# Mutating a minibinder against a response regulatory domain

The target was a response regulatory domain-containing protein from the Cyanobacteriota/Melainabacteria group.

Target sequence, possibly a single domain of the protein: MAKKILIIEDYPATSKMIADILELEGFEAVIEPDGITGLKKAAEEKPDLILLDIMLPGMDGLEVCTALKTDPRTKTIPIIILSVKASNEEIKAGLDCGAEDYITKPFEPLQLIEAVKKYLI

Starting binder sequence: SDLEEEIERLLEELRRLLRERRRLEEEGDPENEEELRRLEEEIEELVERLMEVIEELRRQQARGRGYHEVFEYEDKLDWFAAIFIARREERQ

The predicted pose of the binder on its target:
């Protein structure tokens, strides 16, 4: 049974590219382009892992991460943050909100695949 | 543009071939080995064709159009190729 990964990312070229390589690796990918629909979809689909781009228009992505980690329906789902924000302070803030890992953009596809597999075992 | 449409068509075909390769690998049937070899050759030829068309697009758009889209096509091709190479090596 394929593990399901929810991708919360507003830029279609990025989300499609991530979904393509995850599906090639045998995962099922679901794309949500904004934080509010992402929160609803996480509760409905109960994915095995969430990839969260915190650079979301109109919503603080760290607030999305915090909401996911405080909702009993979704708090146990591992979250990996994807972001161009790469300072130590920004990375710490992401991990402090409960994310399991933080991957800075740009990243290599194998880096992403390895991180996903690490938290799905 | 005509070149952009061709690139998108070839990228979709590359995705289809990579998915088929994975399906055959998951079956694990030794009788699929010749089919896998032919598919890998087809993928390699398609990657070469994509590099050629993307390069032609870059030349045509040196007049200031579509520069960001060329990079996106190059990035996607690079990602697909990296996955193909890694999985081929794992099979050995």
């Amino acid at each position: 049974m394929a593990k399901k990964i929810l991708i919360i990312e507003d830029y279609p070229a990025t989300s499609k590219m991530i979904a393509d390589i995850l599906e090639l690796e045998g995962f099922e990918a679901v794309i949500e382009p904004d934080g509010i629909t992402g929160l609803k979809k996480a509760a409905e689909e109960k994915p095995d892992l969430i990839l969260l781009d915190i650079m979301l228009p109109g919503m603080d992505g760290l607030e999305v991460c915090t909401a996911l980690k405080t909702d009993p329906r979704t708090k146990t789902i591992p979250i990996i943050i994807l972001s161009v924000k790469a300072s130590n302070e920004e990375i710490k803030a992401g991990l402090d909100c409960g994310a399991e890992d933080y991957i800075t953009k740009p990243f290599e596809p194998l880096q992403l695949i390895e991180a996903v597999k690490k938290y799905l075992i | 543009s005509d070149l952009e449409e061709e690139i998108e068509r070839l990228l979709e075909e590359l995705r289809r071939l990579l998915r088929e390769r994975r399906r055959l690998e998951e079956e694990g049937d030794p009788e699929n080995e010749e089919e896998l070899r032919r598919l890998e050759e087809e993928i390699e030829e398609l990657v070469e064709r994509l590099m050629e068309v993307i390069e032609e697009l870059r030349r045509q758009q040196a007049r200031g159009r579509g520069y960001h889209e060329v990079f996106e096509y190059e990035d996607k091709l690079d990602w697909f190729a990296a996955i193909f190479i890694a999985r081929r090596e794992e099979r050995q």

All structures and binding effects described here were predicted by computation, and none was measured.

## 1. R19F, E52R and E74Q

Binder residue R19, on helix 1, only grazed the target's L24. E52 on helix 2 and E74 on helix 3 had no stable contact with the target. With the three mutations, computed binding went up sharply.

F19 packed against target E23 and L24, while R52 and Q74 stayed off the interface and binder I83 lost its contact with target I113. A phenyl ring covering a leucine plausibly added hydrophobic burial, although no mutation was tested alone. This candidate became the parent, the design on which further mutations were made.

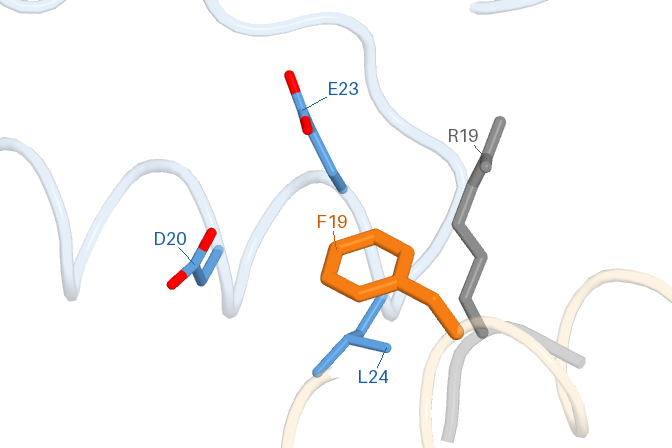
R19F beside target D20, E23 and L24, with the old side chain in gray, the new one in orange and target residues in blue. Only one of the repeated predictions is pictured each time, with dashes for its possible hydrogen bonds; some don't hold up in repeat predictions, and the text doesn't count them.

## 2. A82V

The binder's A82, on helix 3, lightly touched target P109. Valine left the prediction essentially unchanged.

V82 rested against both P109 and L110 of the target, so added nonpolar contact did not automatically bring a predicted gain. The parent was kept.

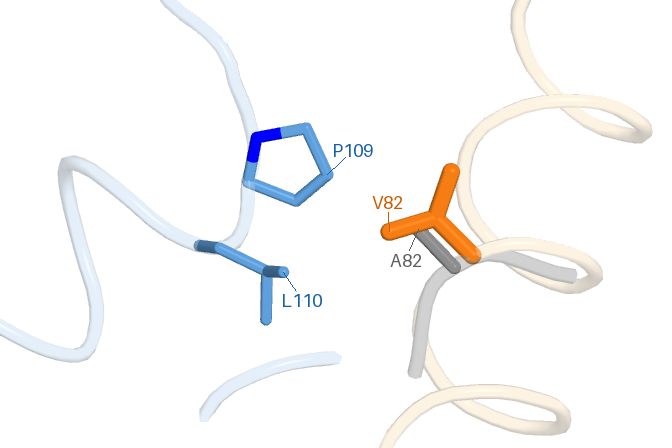
A82V with target P109 and L110.

## 3. F19Y, R22K and E90Q

In the parent, F19 lay against target E23 and L24, R22 also leaned on L24, and E90 had no steady partner on the target. The candidate came out far behind in the prediction and was dropped.

Y19 kept the packing and added a hydrogen bond to target E23, K22 still met L24, and Q90 remained uninvolved. These contacts did not explain the loss, but they showed that a new hydrogen bond was no guarantee of improvement.

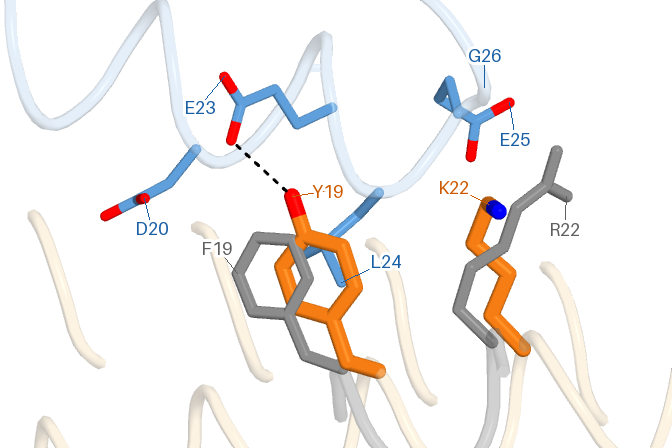
F19Y and R22K near target D20, E23, L24, E25 and G26.

## 4. L18I

Binder L18, on helix 1, packed against target L24. Exchanging it for its isomer caused a large predicted loss.

I18 still reached L24, and binder R22 gained a hydrogen bond to that residue's backbone. Isoleucine branches closer to the main chain and favors helices less than leucine, so altered shape or helix stability may have been responsible. L18 stayed.

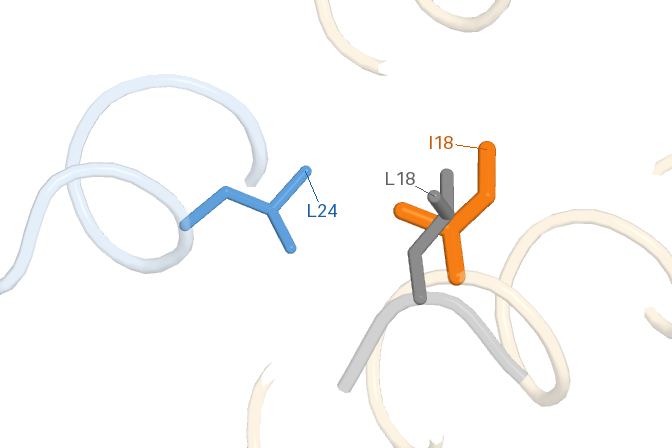
L18I beside target L24.

## 5. L18E

The same leucine, in contact with target L24, was changed to glutamate. This candidate was far inferior by the score and was discarded.

The binder could no longer be placed reliably on the target. Pressing a carboxylate against a leucine, near the acidic target residues E23 and E25, would probably be costly. Together with L18I, this suggested that both hydrophobicity and shape mattered at position 18.

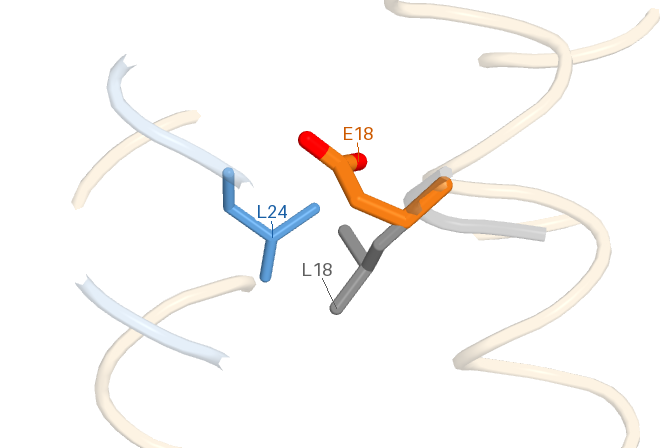
L18E laid onto the parent's pose, with target L24.

## 6. R15K, W79Y and E89R

Binder R15, on helix 1, formed a salt bridge with target D20 while lying near the like-charged K16. W79, on helix 3, covered target M17, I18, I21, F107 and P109, and E89 made no lasting contact. Computed binding went down steeply, and the parent stood.

No dependable binding mode emerged. A smaller, more polar ring may have fitted the hydrophobic patch poorly, but the effects of the three mutations could not be separated.

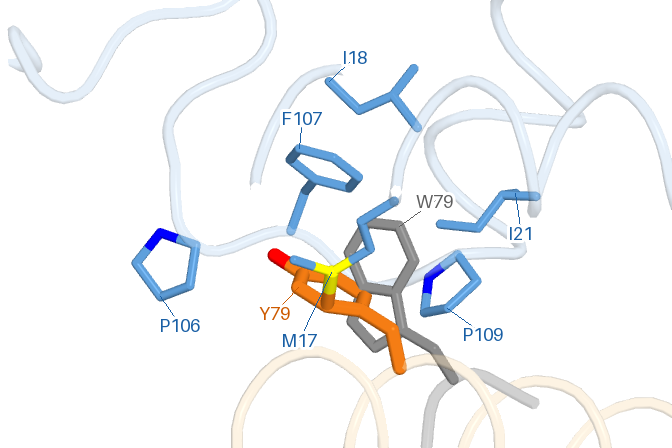
W79Y among target M17, I18, I21, P106, F107 and P109.

## 7. F19K, E41R and A86E

The parent's F19 touched target E23 and L24, A86 on helix 3 sat against target L110, and E41 on helix 2 lay outside the interface. The result was a large predicted loss, so none of the mutations was kept.

K19 only brushed L24, E86 still met L110, and R41 found no partner. Binder R22 gained packing and a backbone hydrogen bond with target E25. Losing the ring at 19 and setting a charge against L110 were both plausible causes, since each traded a nonpolar side chain for one that prefers water.

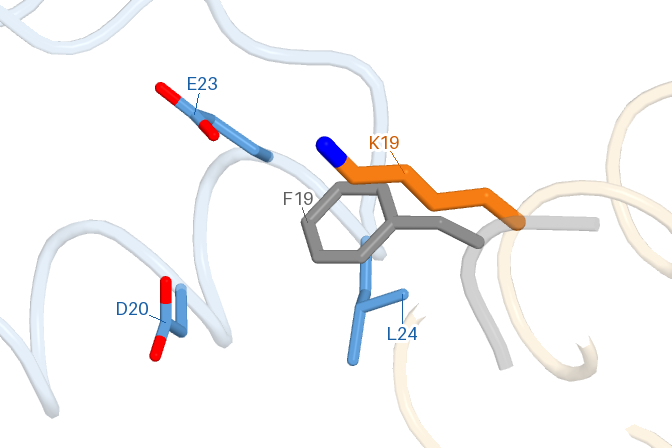
F19K with target D20, E23 and L24.

## 8. R22K, W79E and R87N

Binder R22 rested on target L24, W79 occupied the patch around target M17, I21 and P109, and R87 on helix 3 just reached target E25. The candidate fell far behind the parent in the prediction and was set aside.

Its placement was too uncertain for contacts to be read. Burying a charge at 79 was a likely penalty, though R22K, also present in candidate 3, could have contributed, as could R87N.

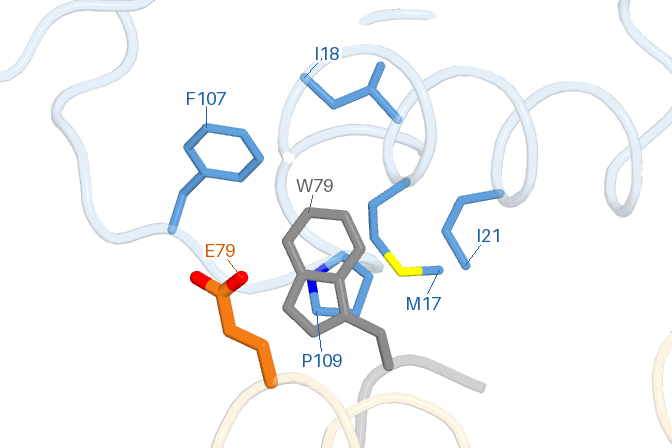
W79E laid onto the parent's pose, with target M17, I18, I21, F107 and P109.

## 9. F19R, R22S and K76S

F19 and R22 of the binder both met target L24, with F19 also touching E23, while K76 on helix 3 lay along target M17. By the score, the triple mutant was much inferior, and the parent remained.

The prediction did not settle on a trustworthy complex. Returning to arginine at 19 and shortening two long side chains to serine probably removed packing from both contacting helices at once.

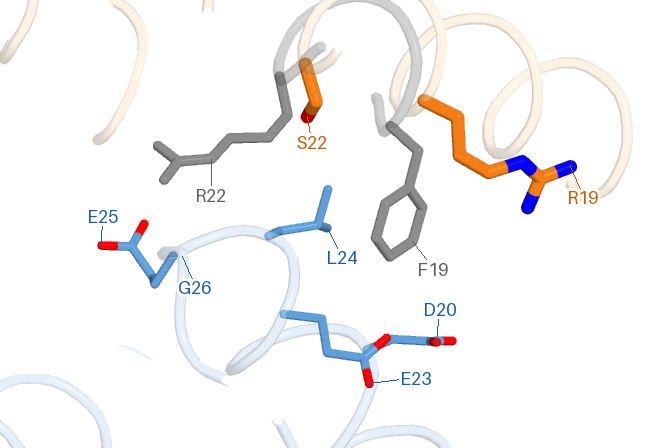
F19R and R22S laid onto the parent's pose, near target D20, E23, L24, E25 and G26.

## 10. R15A

Binder R15, which packed against target D20 and formed a salt bridge with it, was trimmed to alanine. Computed binding dropped a long way, and the mutation was rejected.

No reliable arrangement of the two chains was found. Because this mutation stood alone, it implicated position 15 directly: alanine offers neither the reach nor the positive charge to pair with D20, which likely accounted for the loss.

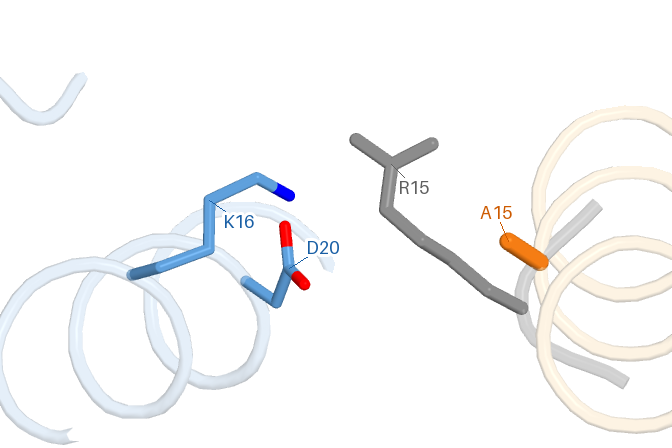
R15A laid onto the parent's pose, with target K16 and D20.

## 11. K76R, F80V and A86L

All three sites lay on binder helix 3. K76 touched target M17, F80 spanned M17 and L24, and A86 met L110. A large predicted loss followed, leaving the parent in place.

The modelled complex was too doubtful to interpret. Valine may have left a gap where the phenyl ring had been, and leucine may have crowded L110, but neither effect was isolated.

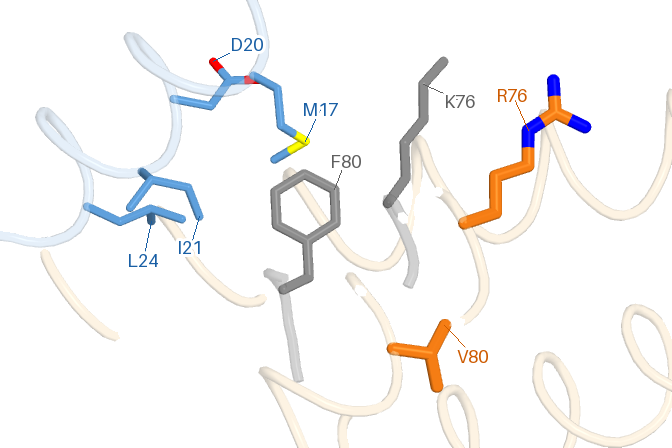
F80V and K76R laid onto the parent's pose, with target M17, D20, I21 and L24.

## 12. R22W

The binder's R22, on helix 1 next to target L24, was replaced by tryptophan. In the prediction this candidate came out far behind, and arginine was retained.

The binder had no well-defined position on the target. A rigid indole may not have fitted where a flexible chain had, and the mutation also removed a positive charge near target E23 and E25.

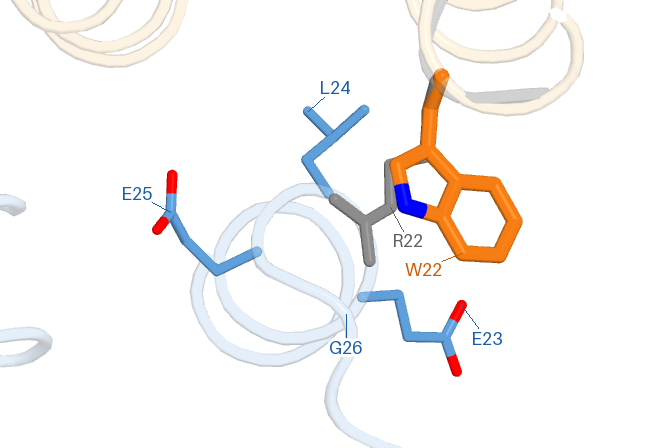
R22W laid onto the parent's pose, near target E23, L24, E25 and G26.

## 13. E72K

E72, on binder helix 3, made only glancing contact with target A13. Reversing its charge sent computed binding far down, so the parent was kept.

The resulting complex was uncertain, and so slight an original contact did not explain the loss. Longer-range repulsion, perhaps from target K16, was one possibility.

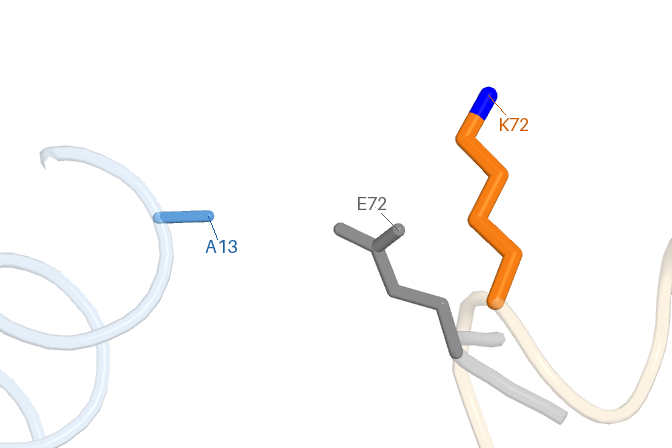
E72K beside target A13.

## 14. D75E

Binder D75, on helix 3, had no persistent contact with the target. Lengthening it by one methylene group gave a predicted gain.

E75 had no steady contact in this candidate either, so the interface offered no direct explanation. Glutamate favors helices more than aspartate does and may have stabilized helix 3. The candidate became the new parent.

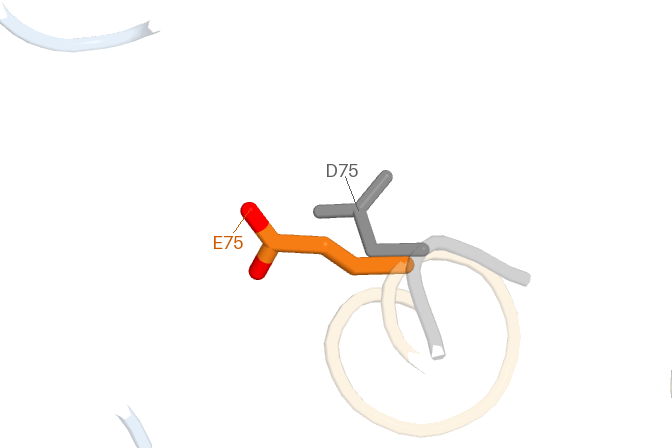
D75E, with no target residue close enough to be drawn.

## 15. R15K, K76Y and W79N

In the parent, R15 paired with target D20, K76 lay on M17, and W79 covered M17, I18, I21, F107 and P109. The candidate was superior by the score, and all three mutations were carried forward.

K15 preserved the salt bridge. Y76 packed against target M17 and D20 and hydrogen-bonded to D20, while N79 kept M17, I21 and P109 but gave up I18 and F107. Elsewhere, binder E12 gained a salt bridge with target K16, binder E72 settled against A13, and binder F80 reached I21, although binder I83 lost L24.

A larger residue at 76 and a smaller one at 79 may have let helix 3 seat differently. No single mutation could be credited, but tryptophan was evidently dispensable in this setting, despite the losses in candidates 6 and 8.

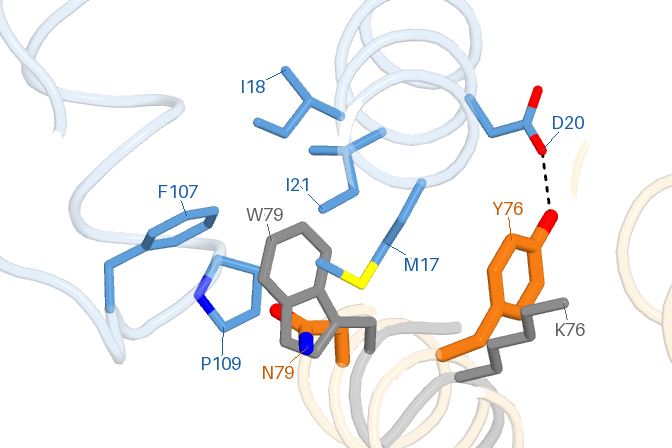
W79N and K76Y among target M17, I18, D20, I21, F107 and P109.

## 16. A86M

Binder A86, whose methyl group touched target L110, was changed to methionine. Computed binding went down, and alanine stayed.

M86 met the same leucine without finding another partner, and binder Y76 lost its packing against target D20. The longer side chain may have nudged helix 3 out of position.

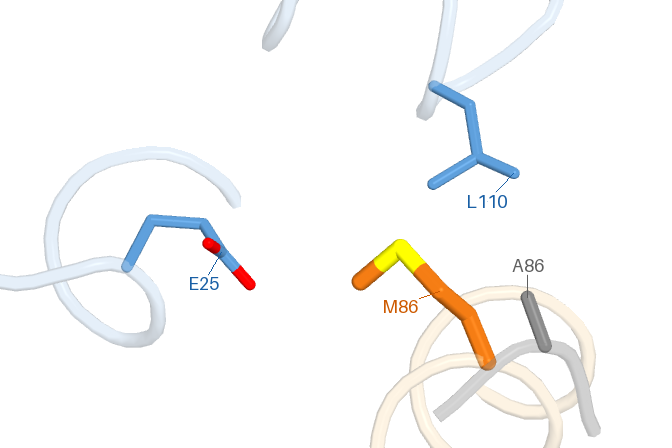
A86M with target E25 and L110.

## 17. M51R, D78R and I83V

Neither M51 on binder helix 2 nor D78 on helix 3 had a stable target contact, whereas I83 nestled among target I21, P109 and I113. The combination produced a large predicted loss and was not adopted.

R51 stayed off the interface and R78 formed a salt bridge with target E108, but V83 retained only P109. Lost hydrophobic packing may have outweighed the new ion pair, though either arginine could also have disturbed the binder's own fold.

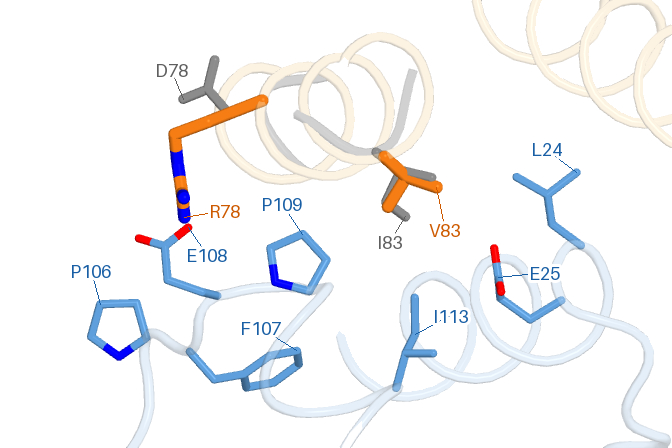
I83V and D78R near target L24, E25, F107, E108, P109 and I113.

## The final design and what the target favored

The best design was candidate 15, which came out far ahead of the start in the prediction and had a confidently modelled interface. It carried R15K, R19F, E52R, E74Q, D75E, K76Y and W79N.

Final binder sequence: SDLEEEIERLLEELKRLLFERRRLEEEGDPENEEELRRLEEEIEELVERLMRVIEELRRQQARGRGYHEVFEYQEYLDNFAAIFIARREERQ

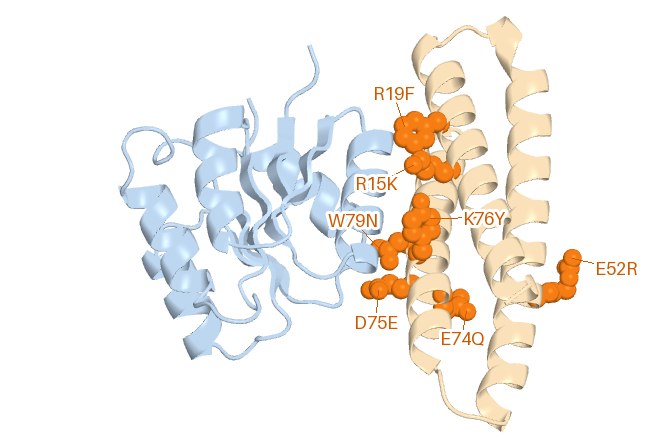
The whole final complex, with the target in pale blue, the binder in pale orange and side chains that differ from the start as orange spheres.

The predictions favored a hydrophobic center built from binder helices 1 and 3. On helix 1, leucine at 18 and phenylalanine at 19 covered target L24. On helix 3, F80 lay over target D20, I21 and L24, I83 reached I21, P109 and I113, and a small alanine at 86 suited L110. Tyrosine at 76 and a compact asparagine at 79, favored in combination with K15, joined E75 around target M17 in the final model.

Complementary polar groups surrounded this center. Target D20 paired with a long, positive side chain at binder position 15 and accepted a hydrogen bond from Y76. Binder E12 and R87 formed salt bridges with target K16 and E25, respectively, and binder E72 hydrogen-bonded to target Y11.

In single mutations, the predictions disfavored isoleucine or glutamate at 18, alanine at 15, tryptophan at 22, lysine at 72 and methionine at 86. Combined mutations argued less directly against charges at 19, 79 or 86 and against shrinking 80 or 83 to valine. Overall, the predictions favored preserving the close fit over target M17, I21, L24 and P109, along with the charge pair at D20, above adding contacts at the edges.